A tyrosine sits on a helical face of the SufBD protein from Eubacteriales, with aliphatic side chains and charged groups around it. This face and the loop that follows it form the site for a 64-residue minibinder with two helices.

The target sequence is: MDVMMERLYDKDTSIAYQYLQELERISEENDSLYPFLERFYEMISNEKYVIRVRGFRLFCKQAKWDAQNQLDERMTSAMVILNDEKPTAVRQALKALEDVAKHKPVLANVMREHVRAIDYMQYKDSMQGLIKKDIDRLLAML

The starting binder is: NSEARVKEIKRLLKILFKLMDKLFKVQAEVEKDGGPPSPAQEREIKALEAQKDAVREEIKRVAQ

Computed backbone of the complex, before any changes:
């Protein structure tokens, strides 16, 4: 496994989070990580929710650079994370979709459909209001 | 060409992550010692941060 994937899979969540943030910062500045789009997409189906989230965040960060619409082709499958068993994954995914909303207006209708379909009532009471707030914020951008 | 560009970016990312590993190690030593960092630790942290920033700028330059 290449060095980037090794660091994103680190068991120490604090360490992996700092590597994730550095890769997100790079993706905000340039397209250097775009060649790894498919690898970020593959992470989204991982058995561990922290890996799914890291993958989805990096996948969405490539929206600005995705001139060939490779992200568009995968977005419906990637948005399965919006109904993740872990509510914290849902919240981070909604935040990450803000980059897609900003750079991919053609995807607004499909995103709106999937975001409105989120069954946030399945989560504990303390998370329901937070997720609804995140939904409302993203829908306002679409 | 794009293959050469991707190879160079992979090489630079490897260097970047090695610098981050070293930075984590020094910071862990500072925390174990109860902080703040010694003058030698401060110098090492600053050098590693500068090297990390330089690598990130090189990644930006190689990217198109």
């Amino acid at each position: 496994m290449d060095v980037m994937m090794e660091r994103l899979y680190d068991k120490d969540t604090s360490i992996a989070y700092q590597y994730l943030q550095e890769l997100e910062r790079i993706s905000e500045e340039n397209d250097s990580l775009y060649p790894f789009l498919e690898r970020f997409y593959e992470m989204i189906s991982n058995e561990k929710y922290v890996i799914r989230v890291r993958g989805f965040r990096l996948f969405c960060k490539q929206a600005k650079w995705d001139a060939q619409n490779q992200l568009d082709e995968r977005m419906t499958s990637a948005m399965v994370i919006l109904n993740d068993e872990k509510p914290t994954a849902v919240r981070q995914a909604l935040k990450a979709l803000e980059d897609v909303a900003k750079h991919k207006p053609v995807l607004a209708n499909v995103m709106r459909e999937h975001v409105r379909a989120i069954d946030y009532m399945q989560y504990k009471d303390s998370m329901q209001g937070l997720i609804k707030k995140d939904i409302d914020r993203l829908l306002a951008m679409l | 060409n794009s293959e050469a560009r991707v190879k160079e970016i992979k090489r630079l990312l490897k260097i970047l992550f090695k610098l981050m590993d070293k930075l984590f190690k020094v910071q862990a030593e500072v925390e174990k010692d109860g902080g703040p960092p010694s003058p030698a630790q401060e110098r090492e942290i600053k050098a590693l941060e500068a090297q990390k920033d330089a690598v990130r700028e090189e990644i930006k330059r190689v990217a198109q």

All structures and binding effects here are computed, not measured, with a model scoring each interface.

Initially, the binder's first helix sets Phe17, Met20 and Phe24 around that tyrosine, target Tyr19, while its early turns meet the target loop from Asp31 to Phe36. The second helix presents Lys52 and Arg56 to target Glu22, and Ile59 to target Ile26. Each candidate is made from, and compared with, the incumbent, the best design so far.

The first candidate combines p.Ile9Lys, p.Leu16His, p.Met20Phe and p.Arg56Gly, and is far inferior by the score. In the incumbent, Ile9 meets target Ser32, Leu16 grazes target Glu22 and Ile26, and Met20 lies against target Tyr19 and Glu22. Glycine cannot keep Arg56's salt bridges to target Glu22 and Glu29, a plausible cost, but the model finds no reliable pose to inspect.

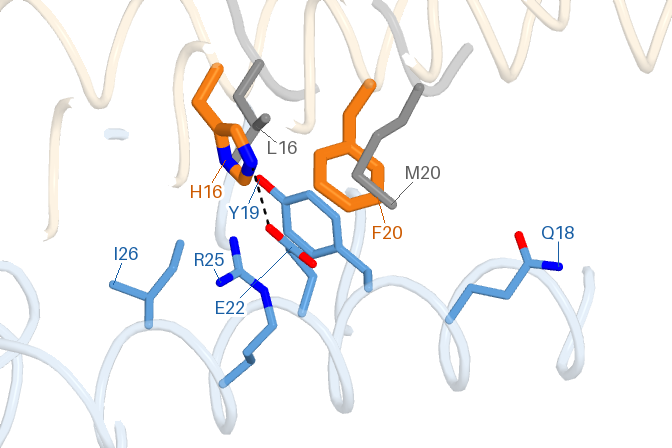
Binder p.Met20Phe and p.Leu16His near target Tyr19, Glu22 and Ile26, with old side chains gray, new ones orange and target residues blue. Each close-up shows one of several predicted models, with close polar atoms joined by dashes; a bond that most other predictions lack is treated as absent in the text.

With p.Asp21Ser and p.Ala63Gly, the predicted effect is strongly negative. Binder Asp21 pairs with target Arg7, and Ala63, near the chain's end, rests on target Asn30 and Ser32. The candidate's placement is uncertain; losing either the charge or the methyl group could be responsible.

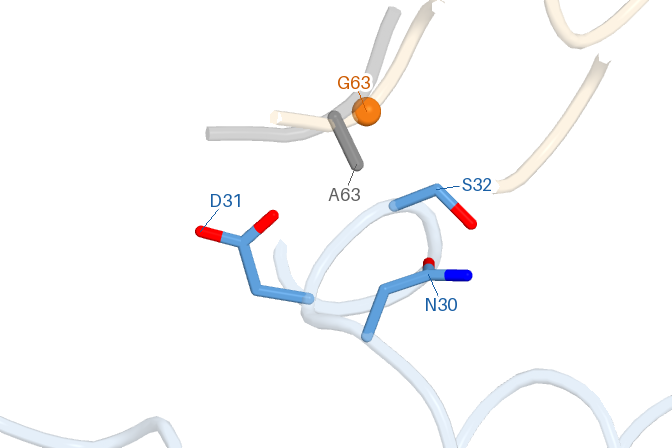
Binder p.Ala63Gly beside target Asn30, Asp31 and Ser32.

Pairing p.Met20Asn with p.Arg56Ile gives a far inferior score. Asparagine offers a short amide where methionine covers target Tyr19, and isoleucine has no charge for the target's glutamates. Both are possible liabilities, though no dependable complex emerges.

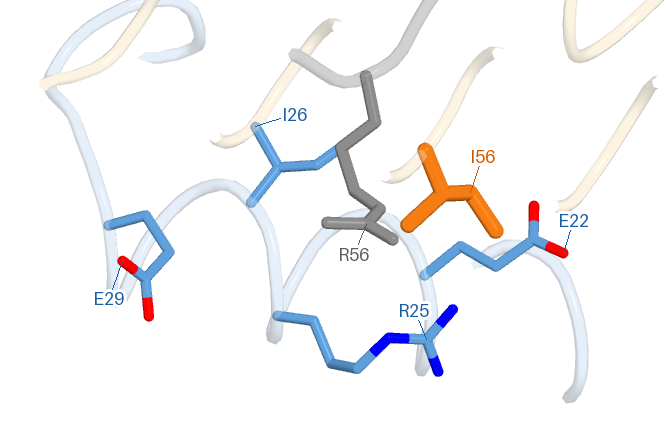
Binder p.Arg56Ile with target Glu22, Arg25, Ile26 and Glu29.

The replacements p.Leu13Met and p.Ile59Asp have a large negative predicted effect. Binder Leu13 lies against target Leu33 and Phe36, and Ile59 against target Ile26. The new contacts are unresolved, but a carboxylate would probably pay heavily for shedding water beside an isoleucine.

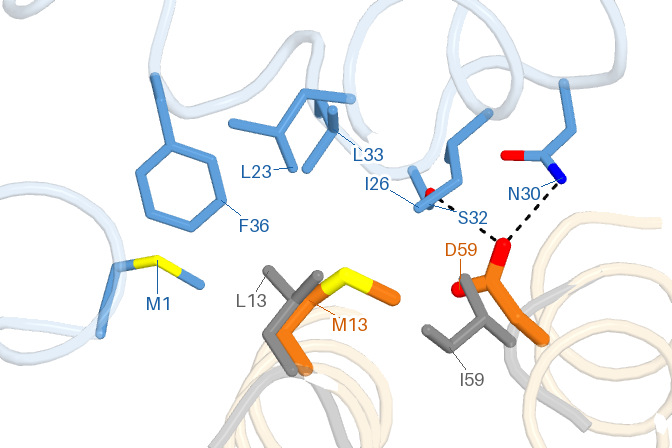
Binder p.Leu13Met and p.Ile59Asp among target Leu23, Ile26, Leu33 and Phe36.

A candidate bearing p.Ile9Tyr and p.Lys10Trp is much inferior by the score. The original side chains touch target Ser32 and Phe36, respectively. Adjacent large rings may crowd this loop, although the model cannot place the binder with confidence.

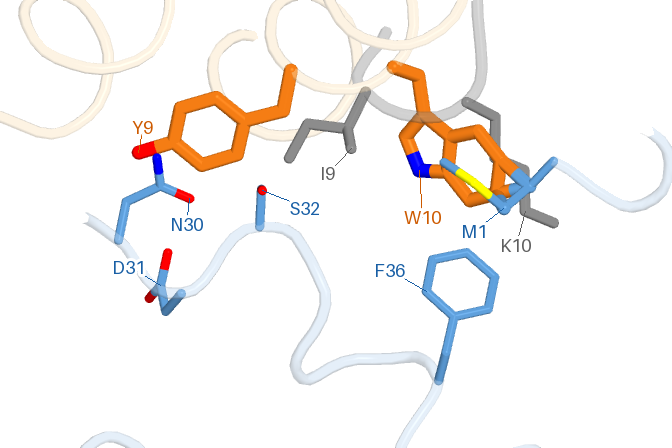
Binder p.Ile9Tyr and p.Lys10Trp near target Asp31, Ser32 and Phe36.

For p.Lys10Tyr with p.Lys14His, the predicted effect is about neutral. Binder Tyr10 keeps the contact with target Phe36, and His14 reaches target Val3 where lysine has no steady partner. Binder Lys18, however, comes near the like charge of target Arg7, perhaps offsetting any gain. The starting design remains the incumbent.

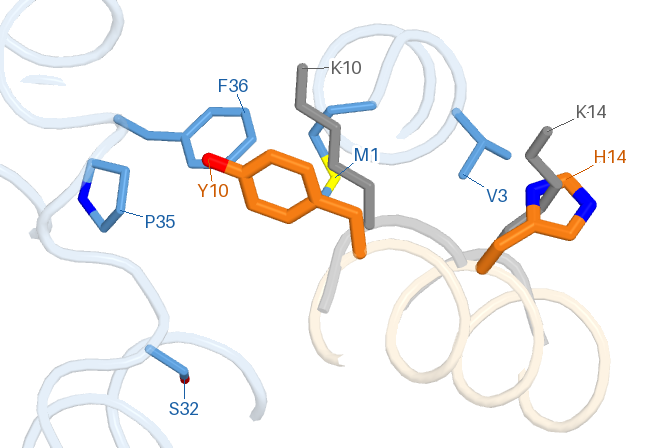
Binder p.Lys10Tyr and p.Lys14His with target Val3, Pro35 and Phe36.

Together, p.Met20Asn, p.Asp21Asn, p.Phe24Arg and p.Gln64Asn are far inferior by the score. Binder Phe24 covers target Ile15, Gln18 and Tyr19, while Gln64 has no regular contact. No trustworthy pose results, possibly because the set makes the cover over Tyr19 polar and also removes the charge facing target Arg7.

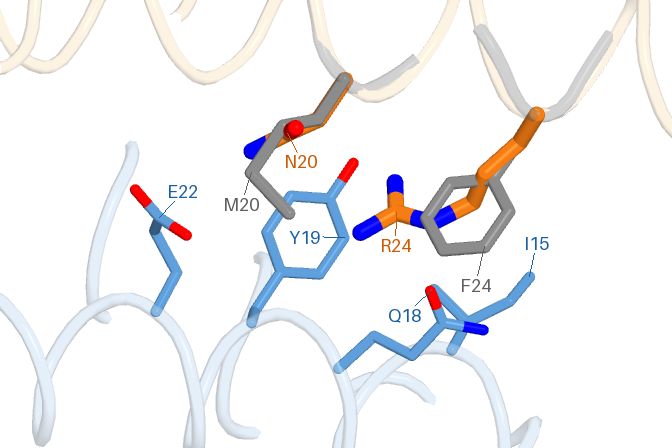
Binder p.Phe24Arg and p.Met20Asn, laid onto the earlier design's pose, near target Ile15, Gln18, Tyr19 and Glu22.

The predicted effect of p.Lys14Leu and p.Arg56Tyr is strongly negative. Binder Leu14 only brushes target Val3. Binder Tyr56 still lies against target Arg25 and Ile26 and adds a hydrogen bond to the Arg25 backbone, but the salt bridges to target Glu22 and Glu29 are gone. This suggests that packing at position 56 cannot substitute for positive charge.

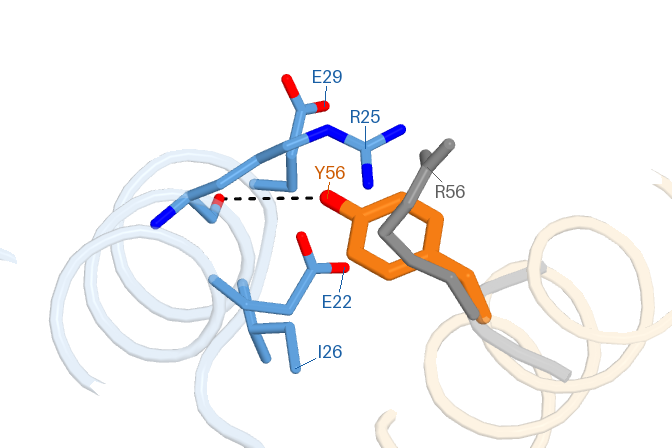
Binder p.Arg56Tyr facing target Glu22, Arg25, Ile26 and Glu29.

A candidate bearing p.Lys25Ala and p.Lys52Met is superior by the score. Binder position 25 has no steady contact before or after. Met52 gives up lysine's salt bridge to target Glu22, but also ends its proximity to the positive target Arg25. Binder Leu16 now settles against Glu22, while Phe24 leaves target Ile15 and Arg56 leaves target Ile26. Relief of repulsion may contribute, though neither replacement is tested alone. Both pass into the new incumbent.

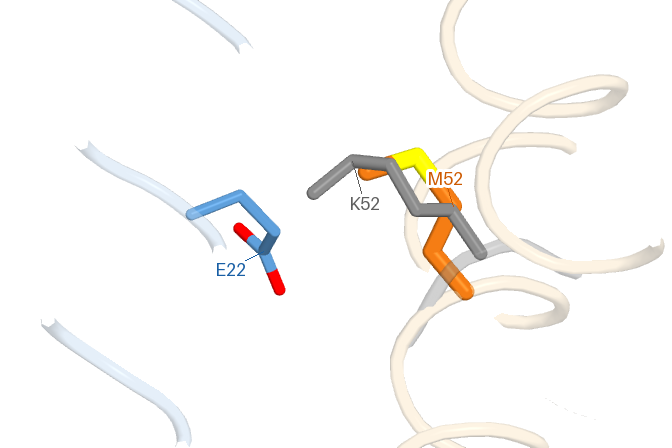
Binder p.Lys52Met and target Glu22.

Combining p.Lys10Tyr, p.Lys14Leu, p.Asp21Glu and p.Ala63Lys has a large negative predicted effect. Binder Tyr10 keeps target Phe36 and hydrogen bonds to the backbone of target Ser32; Leu14 retains target Val3, and Glu21 retains the bonds to target Arg7 and Tyr19. Binder Lys63 loses Ser32 and Val6 loses target Pro35, while Met20 and Phe24 gain packing. These mixed changes do not explain so large a fall.

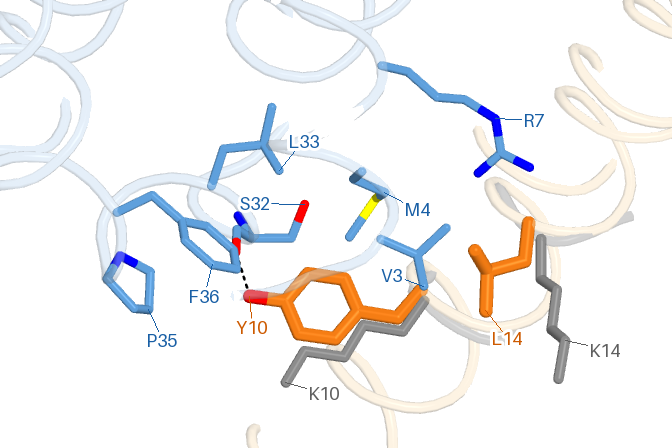
Binder p.Lys10Tyr and p.Lys14Leu, with the old binder laid onto the new pose, near target Val3, Ser32 and Phe36.

With p.Phe24His and p.Arg56Lys, the candidate is inferior by the score. Binder His24 touches target Ile15 instead of Gln18 and Tyr19. Binder Lys56 preserves the salt bridge to target Glu22, although Leu16 loses its contact there. Uncovering Tyr19 may account for the decline, and the retained charge may limit it.

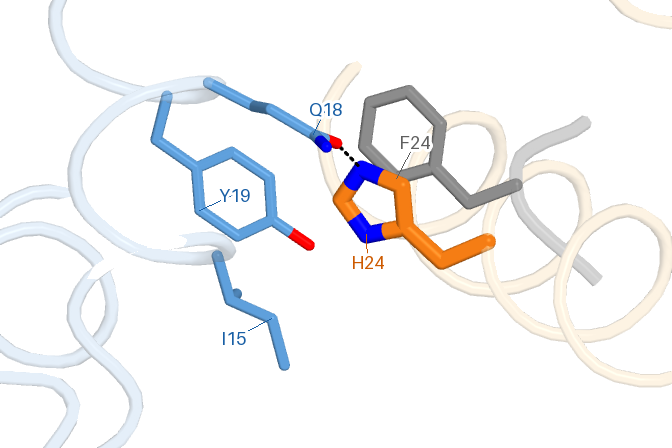
Binder p.Phe24His beside target Ile15, Gln18 and Tyr19.

The pair p.Lys14Phe and p.Phe17Leu proves far inferior by the score. In the incumbent, Lys14 touches target Val3, and Phe17 spreads across target Val3, Met4, Arg7, Tyr19 and Leu23. Leucine may be too small for that broad patch, but the candidate has no reliable placement to confirm this.

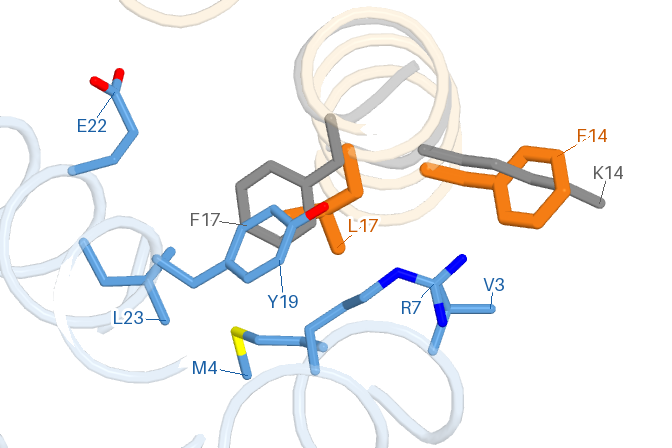
Binder p.Phe17Leu and p.Lys14Phe among target Val3, Met4, Arg7, Tyr19 and Leu23.

When p.Phe17Leu comes with p.Leu13Phe instead, the predicted effect is again strongly negative. Binder Leu13 meets target Leu33, and a ring here apparently cannot make up for the one removed a helical turn away. The pose is uncertain, and the added bulk could itself be harmful.

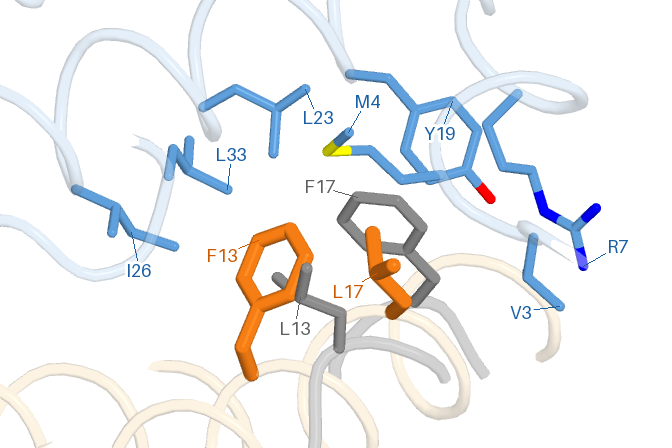
Binder p.Phe17Leu and p.Leu13Phe near target Tyr19, Leu23, Ile26 and Leu33.

Introducing p.Leu13Tyr and p.Lys60Met yields a much inferior score. Binder Lys60 only skims target Asn30, so suspicion falls more on the large, polar ring replacing leucine against target Leu33. Without a credible complex, that remains an inference.

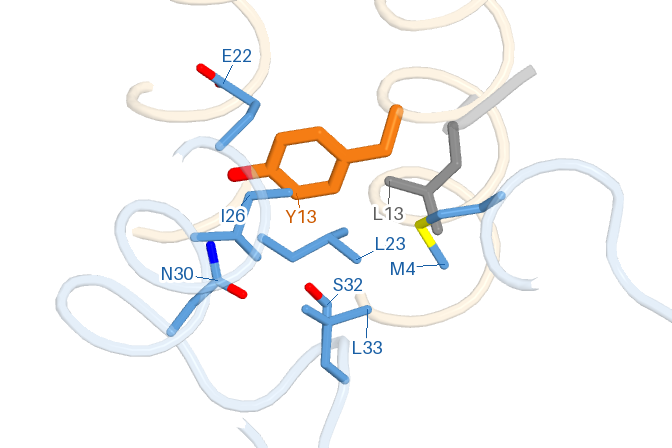
Binder p.Leu13Tyr with target Leu23, Ile26, Ser32 and Leu33.

For p.Val6Leu and p.Ile9Leu, the predicted effect is sharply negative. Binder Val6 touches target Pro35 and Phe36, whereas Leu6 keeps only Pro35. Binder Leu9 still meets target Ser32, but Ile59, on the other helix, loses target Ile26. Side-chain shape near the loop may therefore influence how both helices sit.

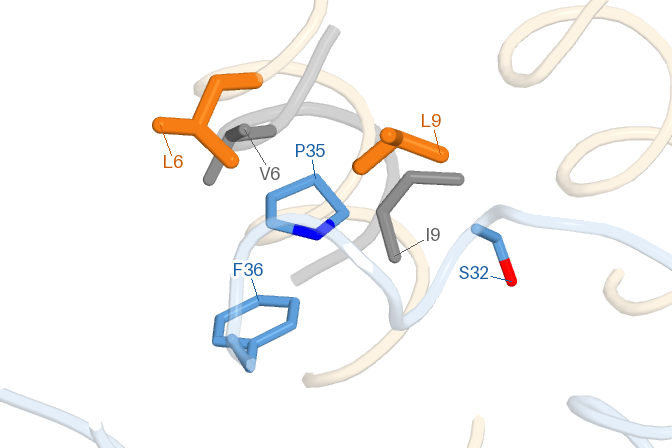
Binder p.Val6Leu and p.Ile9Leu beside target Ser32, Pro35 and Phe36.

The set p.Ile9Lys, p.Leu13Phe, p.Asp21Glu and p.Ala63Leu is far inferior by the score. Binder Ile9, Leu13 and Ala63 all meet the target loop between Asn30 and Leu33, and Asp21 bonds to target Arg7 and Tyr19. Added bulk and charge along the loop are plausible causes, but the model settles on no firm arrangement.

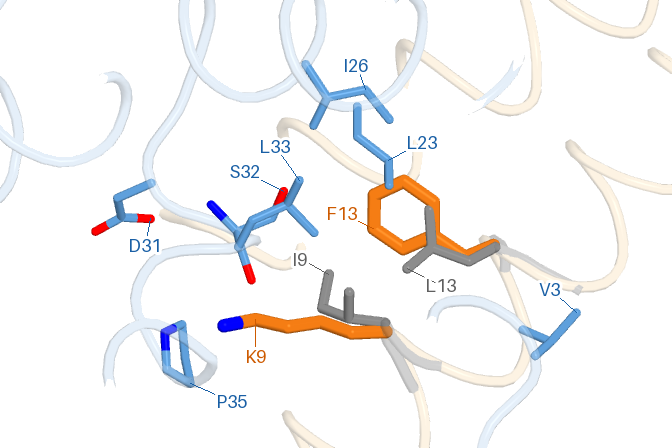
Binder p.Leu13Phe and p.Ile9Lys, laid onto the earlier design's pose, near target Ile26, Asp31, Ser32 and Leu33.

Combining p.Lys10Leu, p.Phe24Ile, p.Asp33Glu and p.Ala54Gly has a positive predicted effect. Binder Leu10 keeps the contact with target Phe36, and Ile24 those with target Gln18 and Tyr19; binder positions 33 and 54 make no steady contact in either form. Uncharged leucine may suit the Phe36 ring better than lysine does, but the unchanged partners single out no cause. All four replacements enter the incumbent.

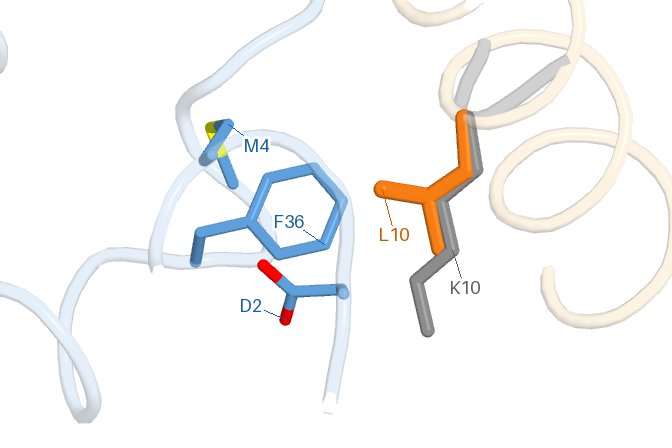
Binder p.Lys10Leu with target Asp2, Met4 and Phe36.

A candidate carrying p.Ile24Thr and p.Gln64Glu is inferior by the score. Binder Thr24 hydrogen bonds to target Gln18 in place of isoleucine's packing against Gln18 and Tyr19, and position 64 remains without a partner. Binder Leu13 gains target Leu23, but Asp21 loses a backbone hydrogen bond with Tyr19. The new polar contact seems a poor exchange for nonpolar cover.

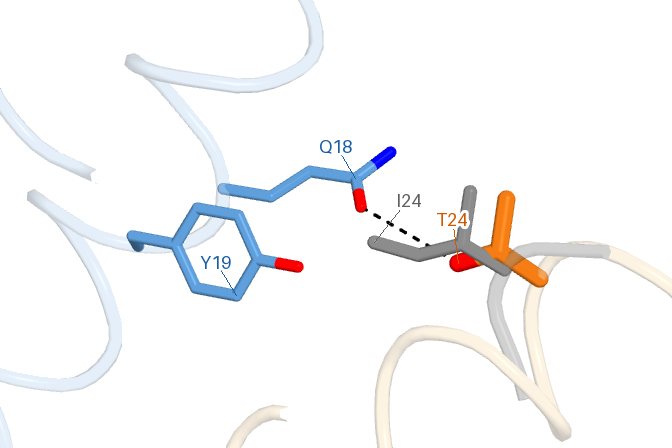
Binder p.Ile24Thr beside target Gln18 and Tyr19.

With p.Leu13Met, p.Leu16Phe, p.Lys60Leu and p.Ala63Val, the predicted effect is strongly negative. In the incumbent, Leu13 and Lys60 make only glancing contacts, while Leu16 rests on target Glu22 and Ala63 on target Asn30 and Ser32. Enlarging the latter pair may hold the helices off the surface, though the resulting pose is too uncertain to tell.

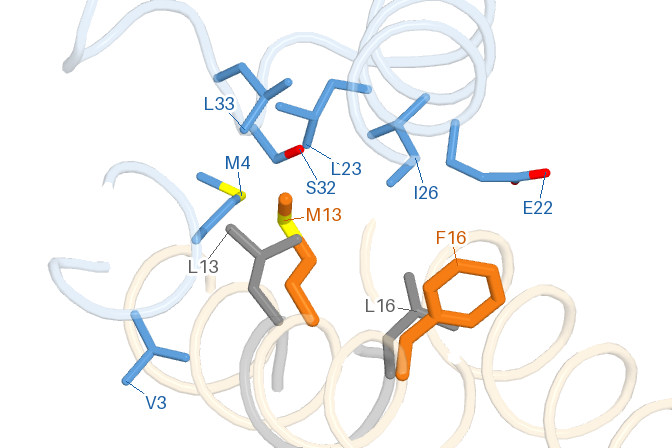
Binder p.Leu13Met and p.Leu16Phe near target Glu22, Leu23, Ile26 and Leu33.

The best design overall carries p.Lys10Leu, p.Phe24Ile, p.Lys25Ala, p.Asp33Glu, p.Lys52Met and p.Ala54Gly. It is far superior to the start by the score, and its interface is predicted with confidence.

Its sequence is: NSEARVKEILRLLKILFKLMDKLIAVQAEVEKEGGPPSPAQEREIKALEAQMDGVREEIKRVAQ

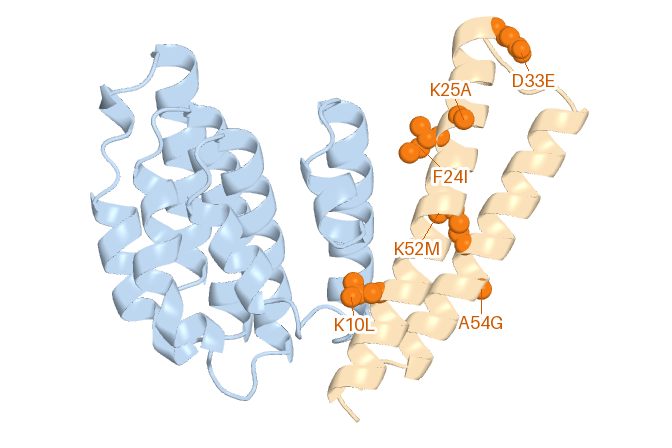
The whole final complex, with the target pale blue, the binder pale orange and side chains that differ from the start as orange spheres.

The predictions favor a binder that surrounds target Tyr19 with nonpolar side chains: an aromatic Phe17 that also reaches target Val3, Arg7 and Leu23, a flexible Met20, and isoleucine or phenylalanine at position 24. Complementary charges flank this patch, with binder Asp21 facing target Arg7 and binder Arg56 facing target Glu22. Farther along, the favored side chains are aliphatic and modest in size: binder Val6 and Leu10 at target Phe36, Ile9 and Ala63 at target Ser32, and Ile59 at target Ile26. Binder position 10 appears to tolerate some variety, and the salt bridge from Lys52 appears dispensable.

The predictions disfavor candidates with polar residues at binder positions 20, 24 or 59, with the charge removed at 21 or 56, with leucine at 17, or with extra bulk at 9, 13, 16 or 63. Even conservative changes at 6 and 9 fare poorly together. Because every candidate carries several replacements, these preferences are inferred from combinations, and they describe expected binding only.